# Tuning a nanobody against a bacterial protein

The target is a protein, or possibly one domain of it, encoded by the extrachromosomal DNA RGI00923 of an uncultured bacterium: MIFLYYLSHEIYVNTQNSILCDKIYYLNKIMNGVDLFYAIELPQKFGAEHPLGSVMGRAKYSEGFFFYQGCTVGGTVGKNAKIYYPVLGENVQMFANSSILGRCKVGDNVKIGAGALVKNEDIPSDSIVFGQSPNLIIKHIK

The starting binder is a 113-residue nanobody: DVQLVESGGGLVQPGGSLRLSCAASESIDDFYPMAWYRQGPGEQRELVAVITPLDRLNYADSVKGRFTISRDNAKNMVYLLMSNLRPEDTAVYYCNRLNEDPWGQGTQVTVSS

Predicted structure:
């Protein structure tokens, strides 16, 4: 999983061979059941545990990013058909079947609880998040 | 759609320097690798430099050590600082999101004695 993402991303950044990037991206989907698009930039070291069914879309990712199965990161359509994308701080962890969608500024050291949906809502640093936007439960972790 | 406008080209002597600017109509630098390309007379467009959302830099071998790509996210600007310019650097320079269409008009750089 991680190797195939980095291989496709290195080809993307260093060449204009979109066909080869597409093939490696598709291979990663077949072999590992994950959607790690080659044009996103995941940090030098990121991790996953049981990542089946996860989709890592366009967003800003930072060091220490970690995700479980069935997670989704991606944009939402806002005013005037503009697409808004998440911005993730350092050491963000996404637990099983959690989502971060749209205009979200997520701070450092944030845990997105299993099944949580964060949509168009900012999350402060040092937090654990439960529930679904706009009715999130956000607890500070010291 | 995001609009990108290149500027800062001109006529310069060999060994000279120029700074090209790329103004984006909205904030995209956090989400897209940004690139400078160039197209010389009778040549195909080539990738010159890349800056990624995590500030990873990549350069074509022909410009490595002479050109520097940078950005200012607050101003939605991407720059190309070109130093020690050579006649073979003569081209129309374009800024874009990496591997995206459409292209702007570019900015002409001419290196001549």
């Amino acid at each position: 999983m991680i190797f195939l993402y980095y291989l496709s991303h290195e080809i993307y950044v260093n060449t204009q061979n979109s066909i080869l990037c597409d093939k490696i991206y598709y291979l990663n989907k077949i072999m590992n059941g994950v959607d790690l698009f080659y044009a996103i930039e995941l940090p030098q070291k990121f991790g996953a545990e049981h990542p089946l069914g996860s989709v890592m879309g366009r967003a800003k990712y930072s060091e220490g990013f970690f995700f479980y199965q069935g997670c989704t990161v991606g944009g939402t359509v806002g005013k005037n058909a503009k697409i808004y994308y998440p911005v993730l701080g350092e050491n963000v962890q996404m637990f099983a079947n959690s989502s971060i969608l749209g205009r979200c500024k997520v701070g450092d050291n944030v845990k997105i609880g299993a099944g949580a949906l964060v949509k168009n809502e900012d999350i402060p640093s040092d937090s654990i998040v439960f529930g679904q936007s706009p009715n999130l439960i956000i607890k500070h972790i010291k | 759609d995001v609009q990108l406008v290149e500027s800062g080209g001109g006529l310069v002597q060999p060994g000279g320097s120029l700074r090209l600017s790329c103004a984006a109509s909205e904030s995209i630098d956090d989400f897209y690798p940004m690139a400078w390309y160039r197209q010389g007379p009778g040549e195909q467009r080539e990738l010159v430099a890349v800056i990624t959302p995590l500030d990873r830099l990549n350069y074509a071998d022909s410009v490595k050590g002479r050109f520097t790509i940078s950005r200012d996210n607050a101003k939605n600007m991407v720059y190309l600082l070109m130093s020690n310019l050579r006649p073979e650097d003569t081209a129309v320079y374009y800024c874009n999101r990496l591997n995206e269409d459409p292209w702007g008009q570019g900015t002409q750089v001419t290196v001549s004695s």

The site combines a helical stretch of the target (H9, E10, Y12, V13, N14) with loop residues including T15, Q16, E41, R58 to K60, Y85 and V87. The binder's CDR1 loop lies mainly against R58 to K60, CDR2 meets E41 and the helix, and CDR3 reaches Y12. Numbering is sequential along each chain and follows no antibody scheme.

Every structure and outcome here is computed, and none has been tested by experiment. Each variant is built on and compared with the working design, the best one so far.

## 1. F31I

Is the F31I variant expected to bind less well than the starting design? No, comparable binding is predicted. In CDR1, F31 lies against the target's R58, A59, K60, Y85 and V87, with a backbone hydrogen bond to R58. The smaller isoleucine keeps only A59, K60 and Y85, while the binder's E100 gains a salt bridge to R58, which may compensate. F31 stays.

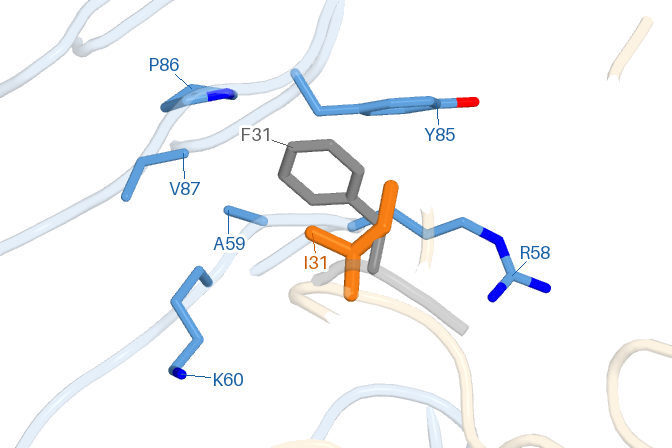
F31I beside target R58, K60, Y85 and V87, with the old side chain gray, the new one orange and target residues blue. In every panel, a dashed line is a polar contact in that particular model; only those that persist from model to model count as bonds in the text.

## 2. T52K

Should T52K be avoided? Yes, predicted binding drops sharply. T52, in CDR2, touches the target's V13 and E41 and hydrogen-bonds to E41. Lysine might seem a natural partner for that glutamate, but the variant cannot be placed reliably on the target. A long, charged side chain probably does not fit where the compact threonine does.

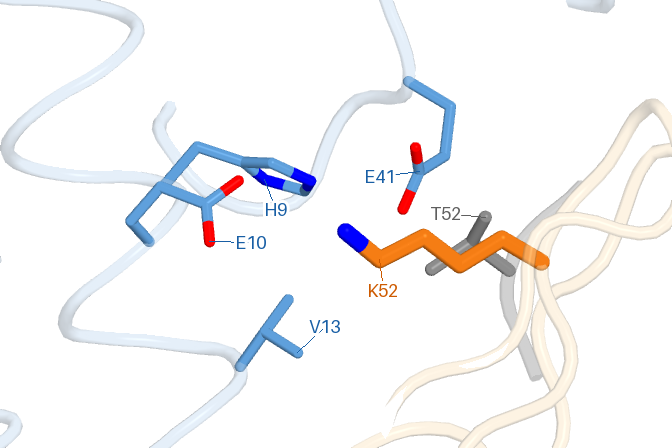
T52K with target H9, E10, V13 and E41.

## 3. P33S

After P33S, how well is this binder expected to bind? Probably better than before. P33, in CDR1, rests on the target's Y12, which serine only grazes. The gains lie elsewhere: the binder's Y32 hydrogen-bonds to Y85, and its N58 settles against N14 and bonds to the backbone of V13, although its L54 leaves P43. Removing the rigid proline may let the loops seat better. P33S joins the working design.

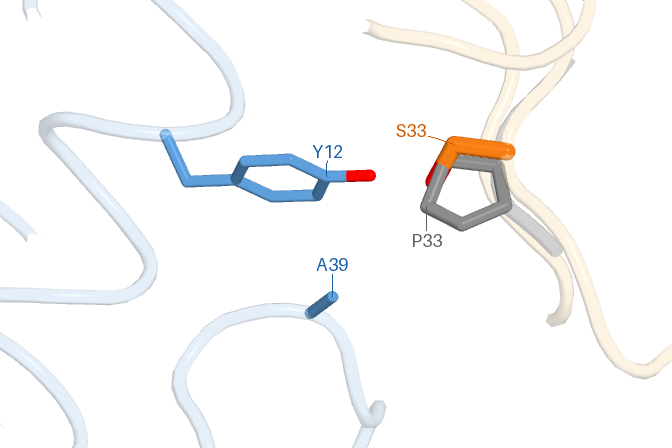
P33S with target Y12 and A39.

## 4. P53L

Is the P53L variant expected to bind less well than the working design? Yes, much weaker binding is predicted. P53, in CDR2, sits against the target's E41. Leucine keeps that contact and adds a backbone hydrogen bond to E41, but the binder's F31 loses touch with K60. Proline's ring restricts the backbone, so it may be holding CDR2 in a useful shape.

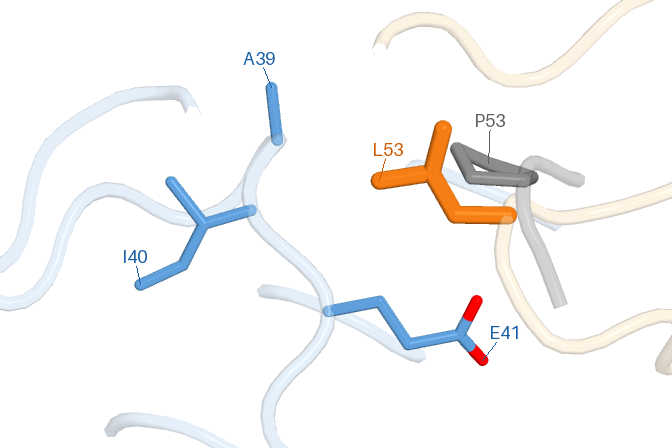
P53L with target A39, I40 and E41.

## 5. T52V and P53L

Should T52V with P53L be avoided? Yes, modelled binding falls steeply. Both original residues touch the target's E41, and the variant has no trustworthy placement. Valine resembles threonine in size but lacks the hydroxyl to hydrogen-bond with E41. Since P53L is already very costly alone, the effect of T52V remains unclear.

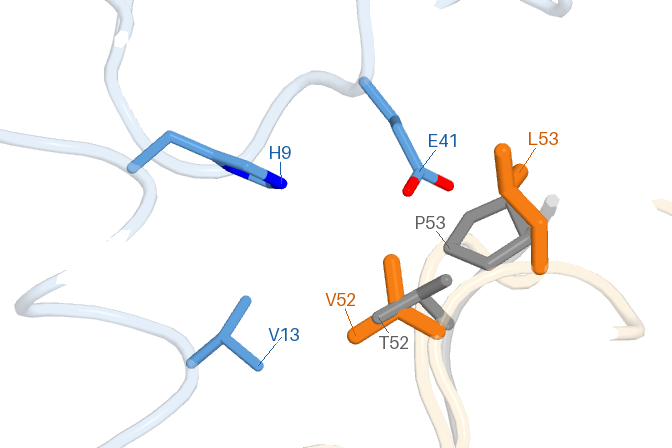
T52V and P53L, laid onto the earlier design's pose, with target H9, V13 and E41.

## 6. L98K

After L98K, how well is this binder expected to bind? Probably better than before. L98, in CDR3, lies on the target's Y12 and V13 and makes a backbone hydrogen bond to Y12. Lysine keeps all of this and adds hydrogen bonds to the backbone of Y12 and T15. Its carbon chain plausibly stands in for leucine while its amino group reaches carbonyls at the end of the helix. Elsewhere, the binder's L54 returns to P43 and its N58 loses the bond to V13. L98K is carried forward.

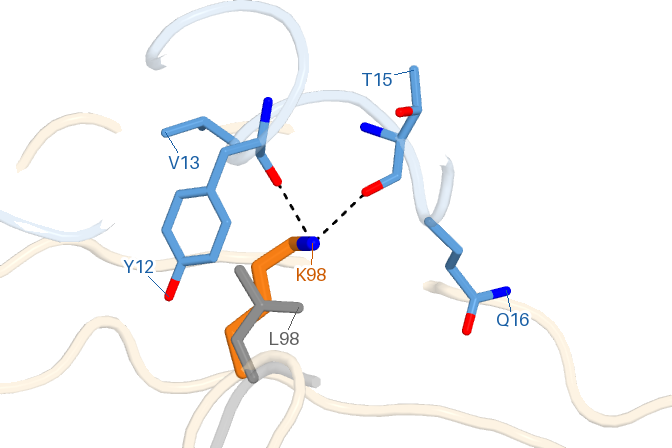
L98K with target Y12, V13, T15 and Q16.

## 7. D30E and D101S

Is the variant with D30E and D101S expected to bind less well than the working design? No, about the same binding is predicted. D30, in CDR1, forms a salt bridge with the target's K60, whereas the longer glutamate only brushes K60 and V87. Position 101, in CDR3, has no lasting target contact in either form. The binder also loses E26's salt bridge to K82 and L54's contact with P43, while its framework R45 gains a backbone hydrogen bond to Q16. Neither mutation is kept.

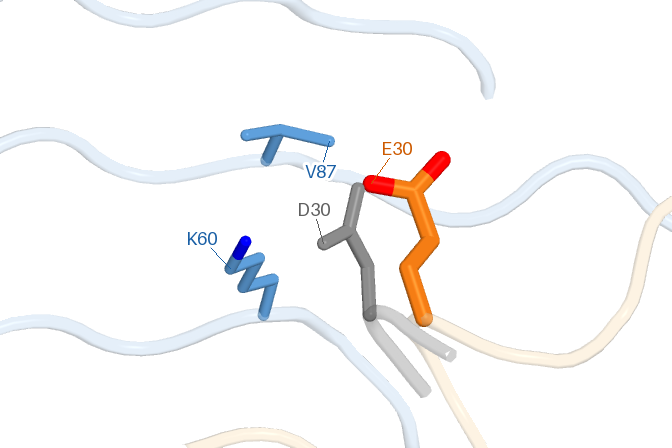
D30E with target K60 and V87.

## 8. P53K

Should P53K be avoided? Yes, predicted binding is far weaker. Like leucine, lysine touches the target's E41 and gains a backbone hydrogen bond to it, but it forms no salt bridge. The binder's E26, F31 and L54 lose their contacts with K82, K60 and P43, respectively. An opposite charge nearby does not appear to make up for losing the proline.

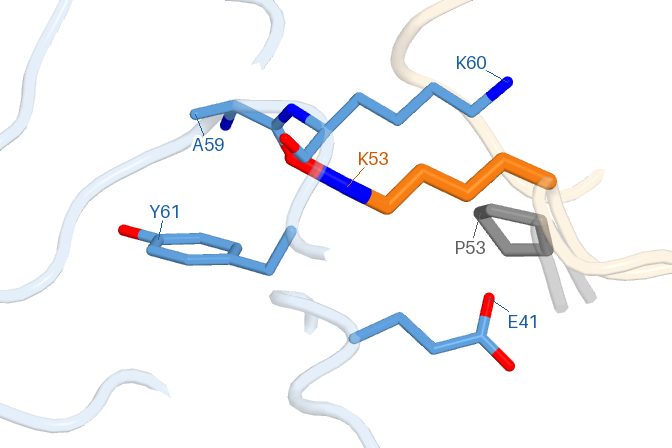
P53K with target E41, A59, K60 and Y61.

## 9. N99D

After N99D, how well is this binder expected to bind? Probably about as well as before. N99, in CDR3, leans on the target's Y12. Aspartate, similar in shape but negatively charged, only skims Y12, T15 and Q16, and the binder's K98 loses the hydrogen bond from its own backbone to Y12. These contacts seem dispensable, but nothing is gained, so N99 stays.

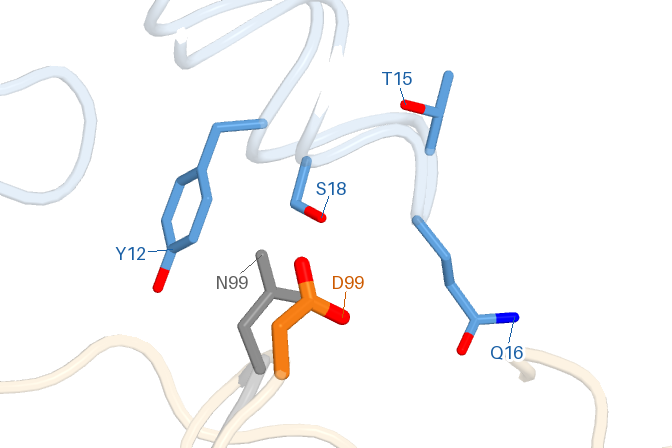
N99D with target Y12, T15, Q16 and S18.

## 10. Y32E and N99W

Is the variant with Y32E and N99W expected to bind less well than the working design? Yes, far weaker binding is predicted. At 32, glutamate replaces tyrosine's packing on the target's R58 with a salt bridge. At 99, tryptophan spreads beyond Y12 to Q16, N17, S18, C21 and Y38. Yet the binder's D30 parts from K60, and its F31 loses the backbone hydrogen bond to R58. The new contacts may come at the expense of CDR1's fit, though neither mutation can be blamed individually.

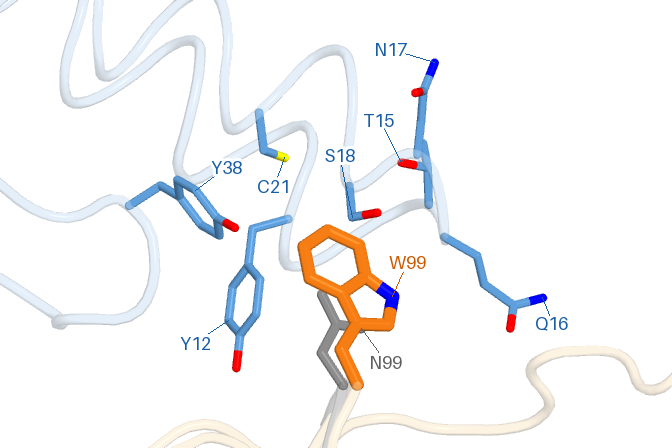
N99W with target Y12, Q16, N17, S18, C21 and Y38.

## 11. P53G

Should P53G be avoided? Yes, computed binding drops heavily. Glycine gains the backbone hydrogen bond to the target's E41 but has no side chain to rest against it. The binder's F31 loses its bond to R58 and its contact with V87, and its E26 leaves K82. Excess bulk cannot be the problem here, which strengthens the inference that proline's rigidity matters.

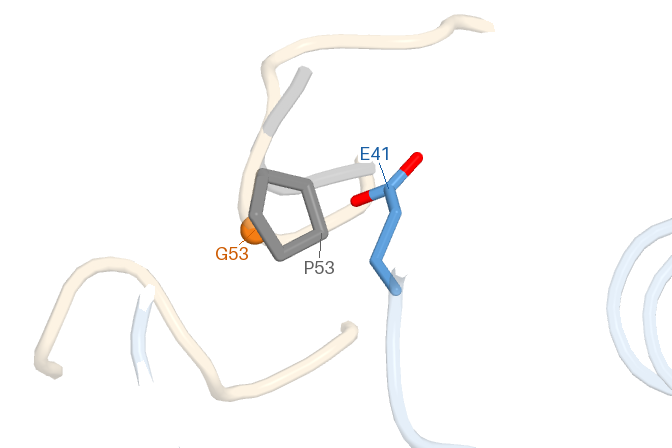
P53G with target E41.

## 12. F31S

After F31S, how well is this binder expected to bind? Probably about as well as before. Serine keeps the backbone hydrogen bond to the target's R58 and touches R58 and A59, but gives up K60, Y85 and V87. The binder's D30 loses its salt bridge, while its D29 meets Y85, its N58 meets V13 and its R45 bonds to Q16. As with isoleucine, contacts elsewhere may offset the missing ring. F31 stays.

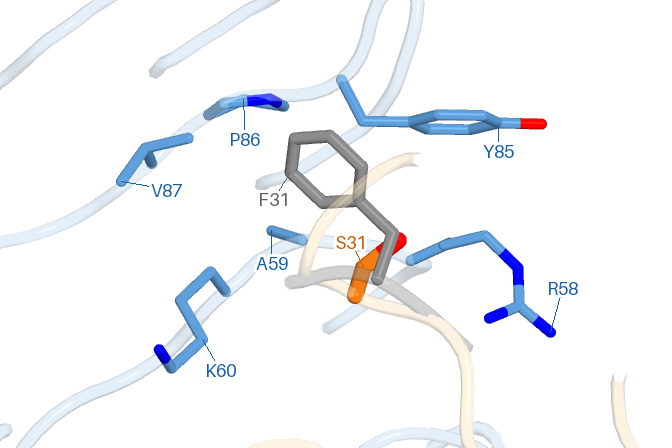
F31S with target R58, A59, K60, Y85 and V87.

## 13. E100W

Is the E100W variant expected to bind less well than the working design? Yes, weaker binding is predicted. In the working design, CDR3's E100 makes only glancing contact with the target's R58, as does tryptophan. However, the binder's F31 loses its bond to R58 and its contacts with K60 and V87. The bulky ring may disturb CDR1, and it removes a negative charge near the arginine.

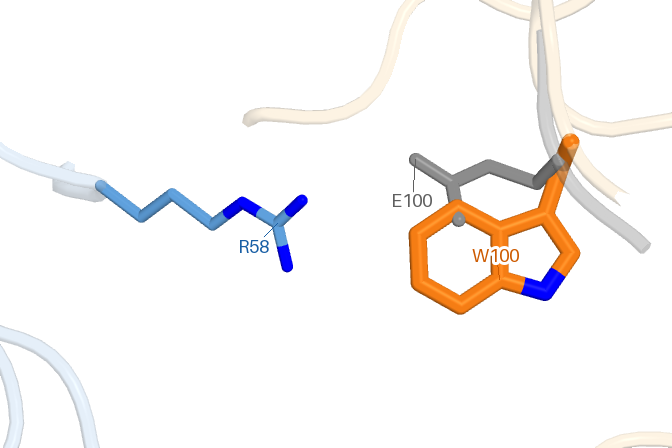
E100W with target R58.

## 14. I28A and D101S

Should I28A with D101S be avoided? No, the pair boosts predicted binding. Neither position 28 in CDR1 nor position 101 in CDR3 holds a steady contact with the target, before or after. The binder even loses E26's salt bridge to K82 and D30's packing against K60, so the contacts do not explain the gain. Neither mutation is tested alone, and both enter the working design.

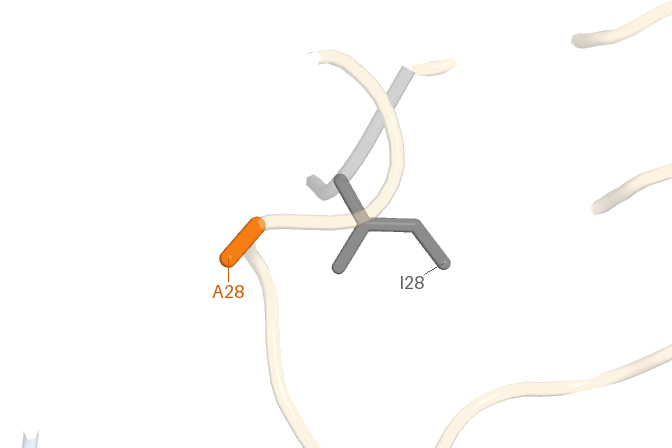
I28A, with no target residue close enough to be drawn.

## 15. F31Y and P53D

After F31Y and P53D, how well is this binder expected to bind? Probably far less well than before. F31 covers the target's patch around R58 and Y85, and P53 touches E41, but the variant finds no dependable position. Tyrosine adds only a hydroxyl, whereas aspartate removes the proline and could repel E41. Earlier variants make P53D the likelier cause, though this pair cannot establish it.

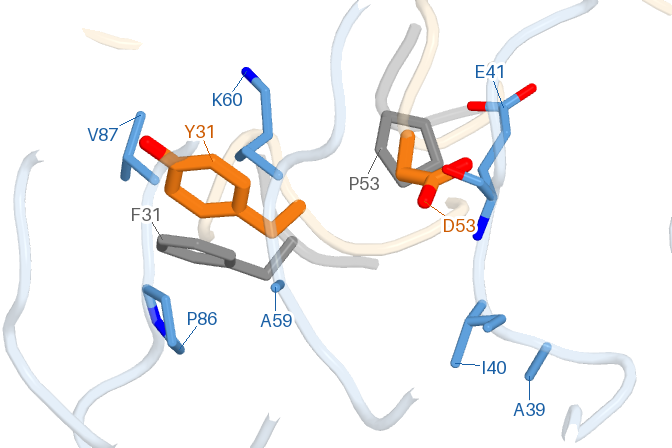
F31Y and P53D, laid onto the earlier design's pose, with target E41, A59, K60 and V87.

## 16. Y32W and E100R

Is the variant with Y32W and E100R expected to bind less well than the working design? Yes, a decline is predicted. Tryptophan still lies against the target's R58 but loses tyrosine's hydrogen bond to Y85. E100 forms a salt bridge with R58 in the working design, while arginine, carrying the same charge as R58, makes no lasting contact. The binder's D30 also trades its K60 salt bridge for contact with Y85, and its F31 stops packing on R58. Either mutation could be responsible.

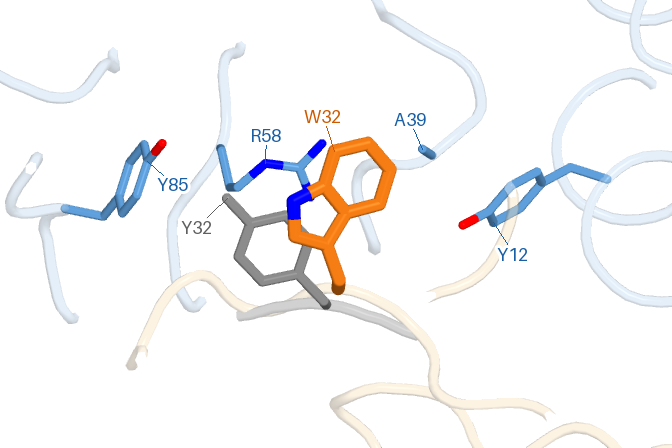
Y32W with target Y12, A39, R58 and Y85.

## 17. P53S

Should P53S be avoided? Yes, predicted binding drops. Serine replaces proline's packing on the target's E41 with a side-chain hydrogen bond and adds backbone bonds to E41 and K60. The binder's D30 also settles against K60, and its E100 bonds to Y12. These additions may soften the loss compared with other substitutions here, but they do not seem to replace the ring's constraint.

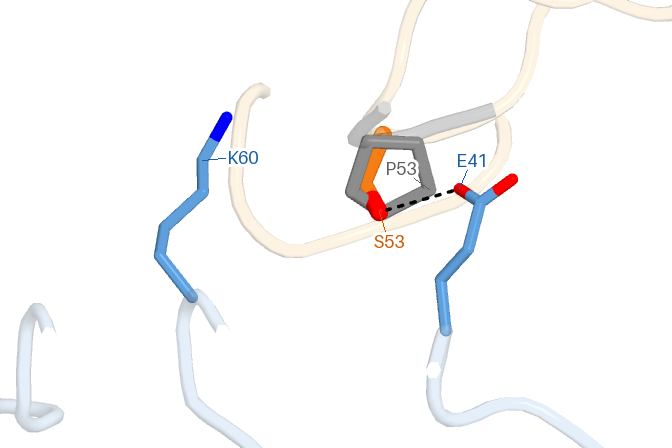
P53S with target E41 and K60.

## The final design

The best design is variant 14, which carries I28A, P33S, L98K and D101S. It is predicted to bind far better than the starting nanobody, and its interface is modelled with confidence: DVQLVESGGGLVQPGGSLRLSCAASESADDFYSMAWYRQGPGEQRELVAVITPLDRLNYADSVKGRFTISRDNAKNMVYLLMSNLRPEDTAVYYCNRKNESPWGQGTQVTVSS

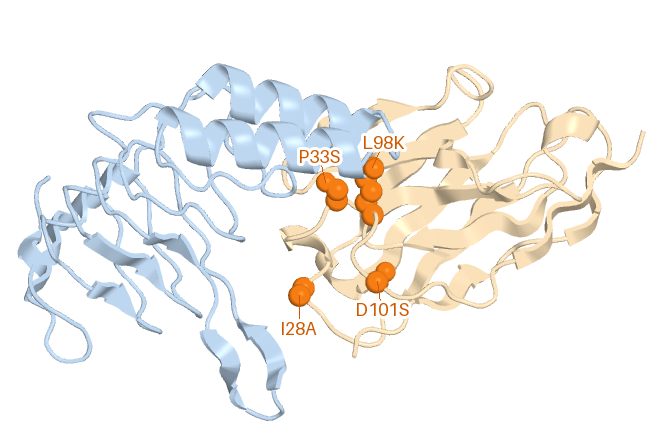
The final complex, with the target pale blue, the binder pale orange and side chains that differ from the start as orange spheres.

## What this target wants

At the target's E41, the predictions favor a compact hydrogen-bonding threonine at binder position 52 and proline at 53, with the backbone of L54 also bonding to E41. At the end of the helix, they favor lysine at 98, which lies on Y12 and V13 while bonding to the target's backbone, and serine over proline at 33.

Around the target's R58, K60 and Y85, they favor tyrosine at binder position 32 and glutamate at 100, although the evidence for tyrosine comes only from paired mutations. The binder's D30 and R56 supply salt bridges to K60 and E10. F31 covers a broad patch but tolerates isoleucine or serine, and A28 with S101 helps as a pair for reasons the contacts leave open.

The predictions argue against replacing P53, putting lysine at 52 or putting tryptophan at 100. They also warn against judging a mutation by its new contacts alone, since several variants gain bonds or packing and are still predicted to bind less well.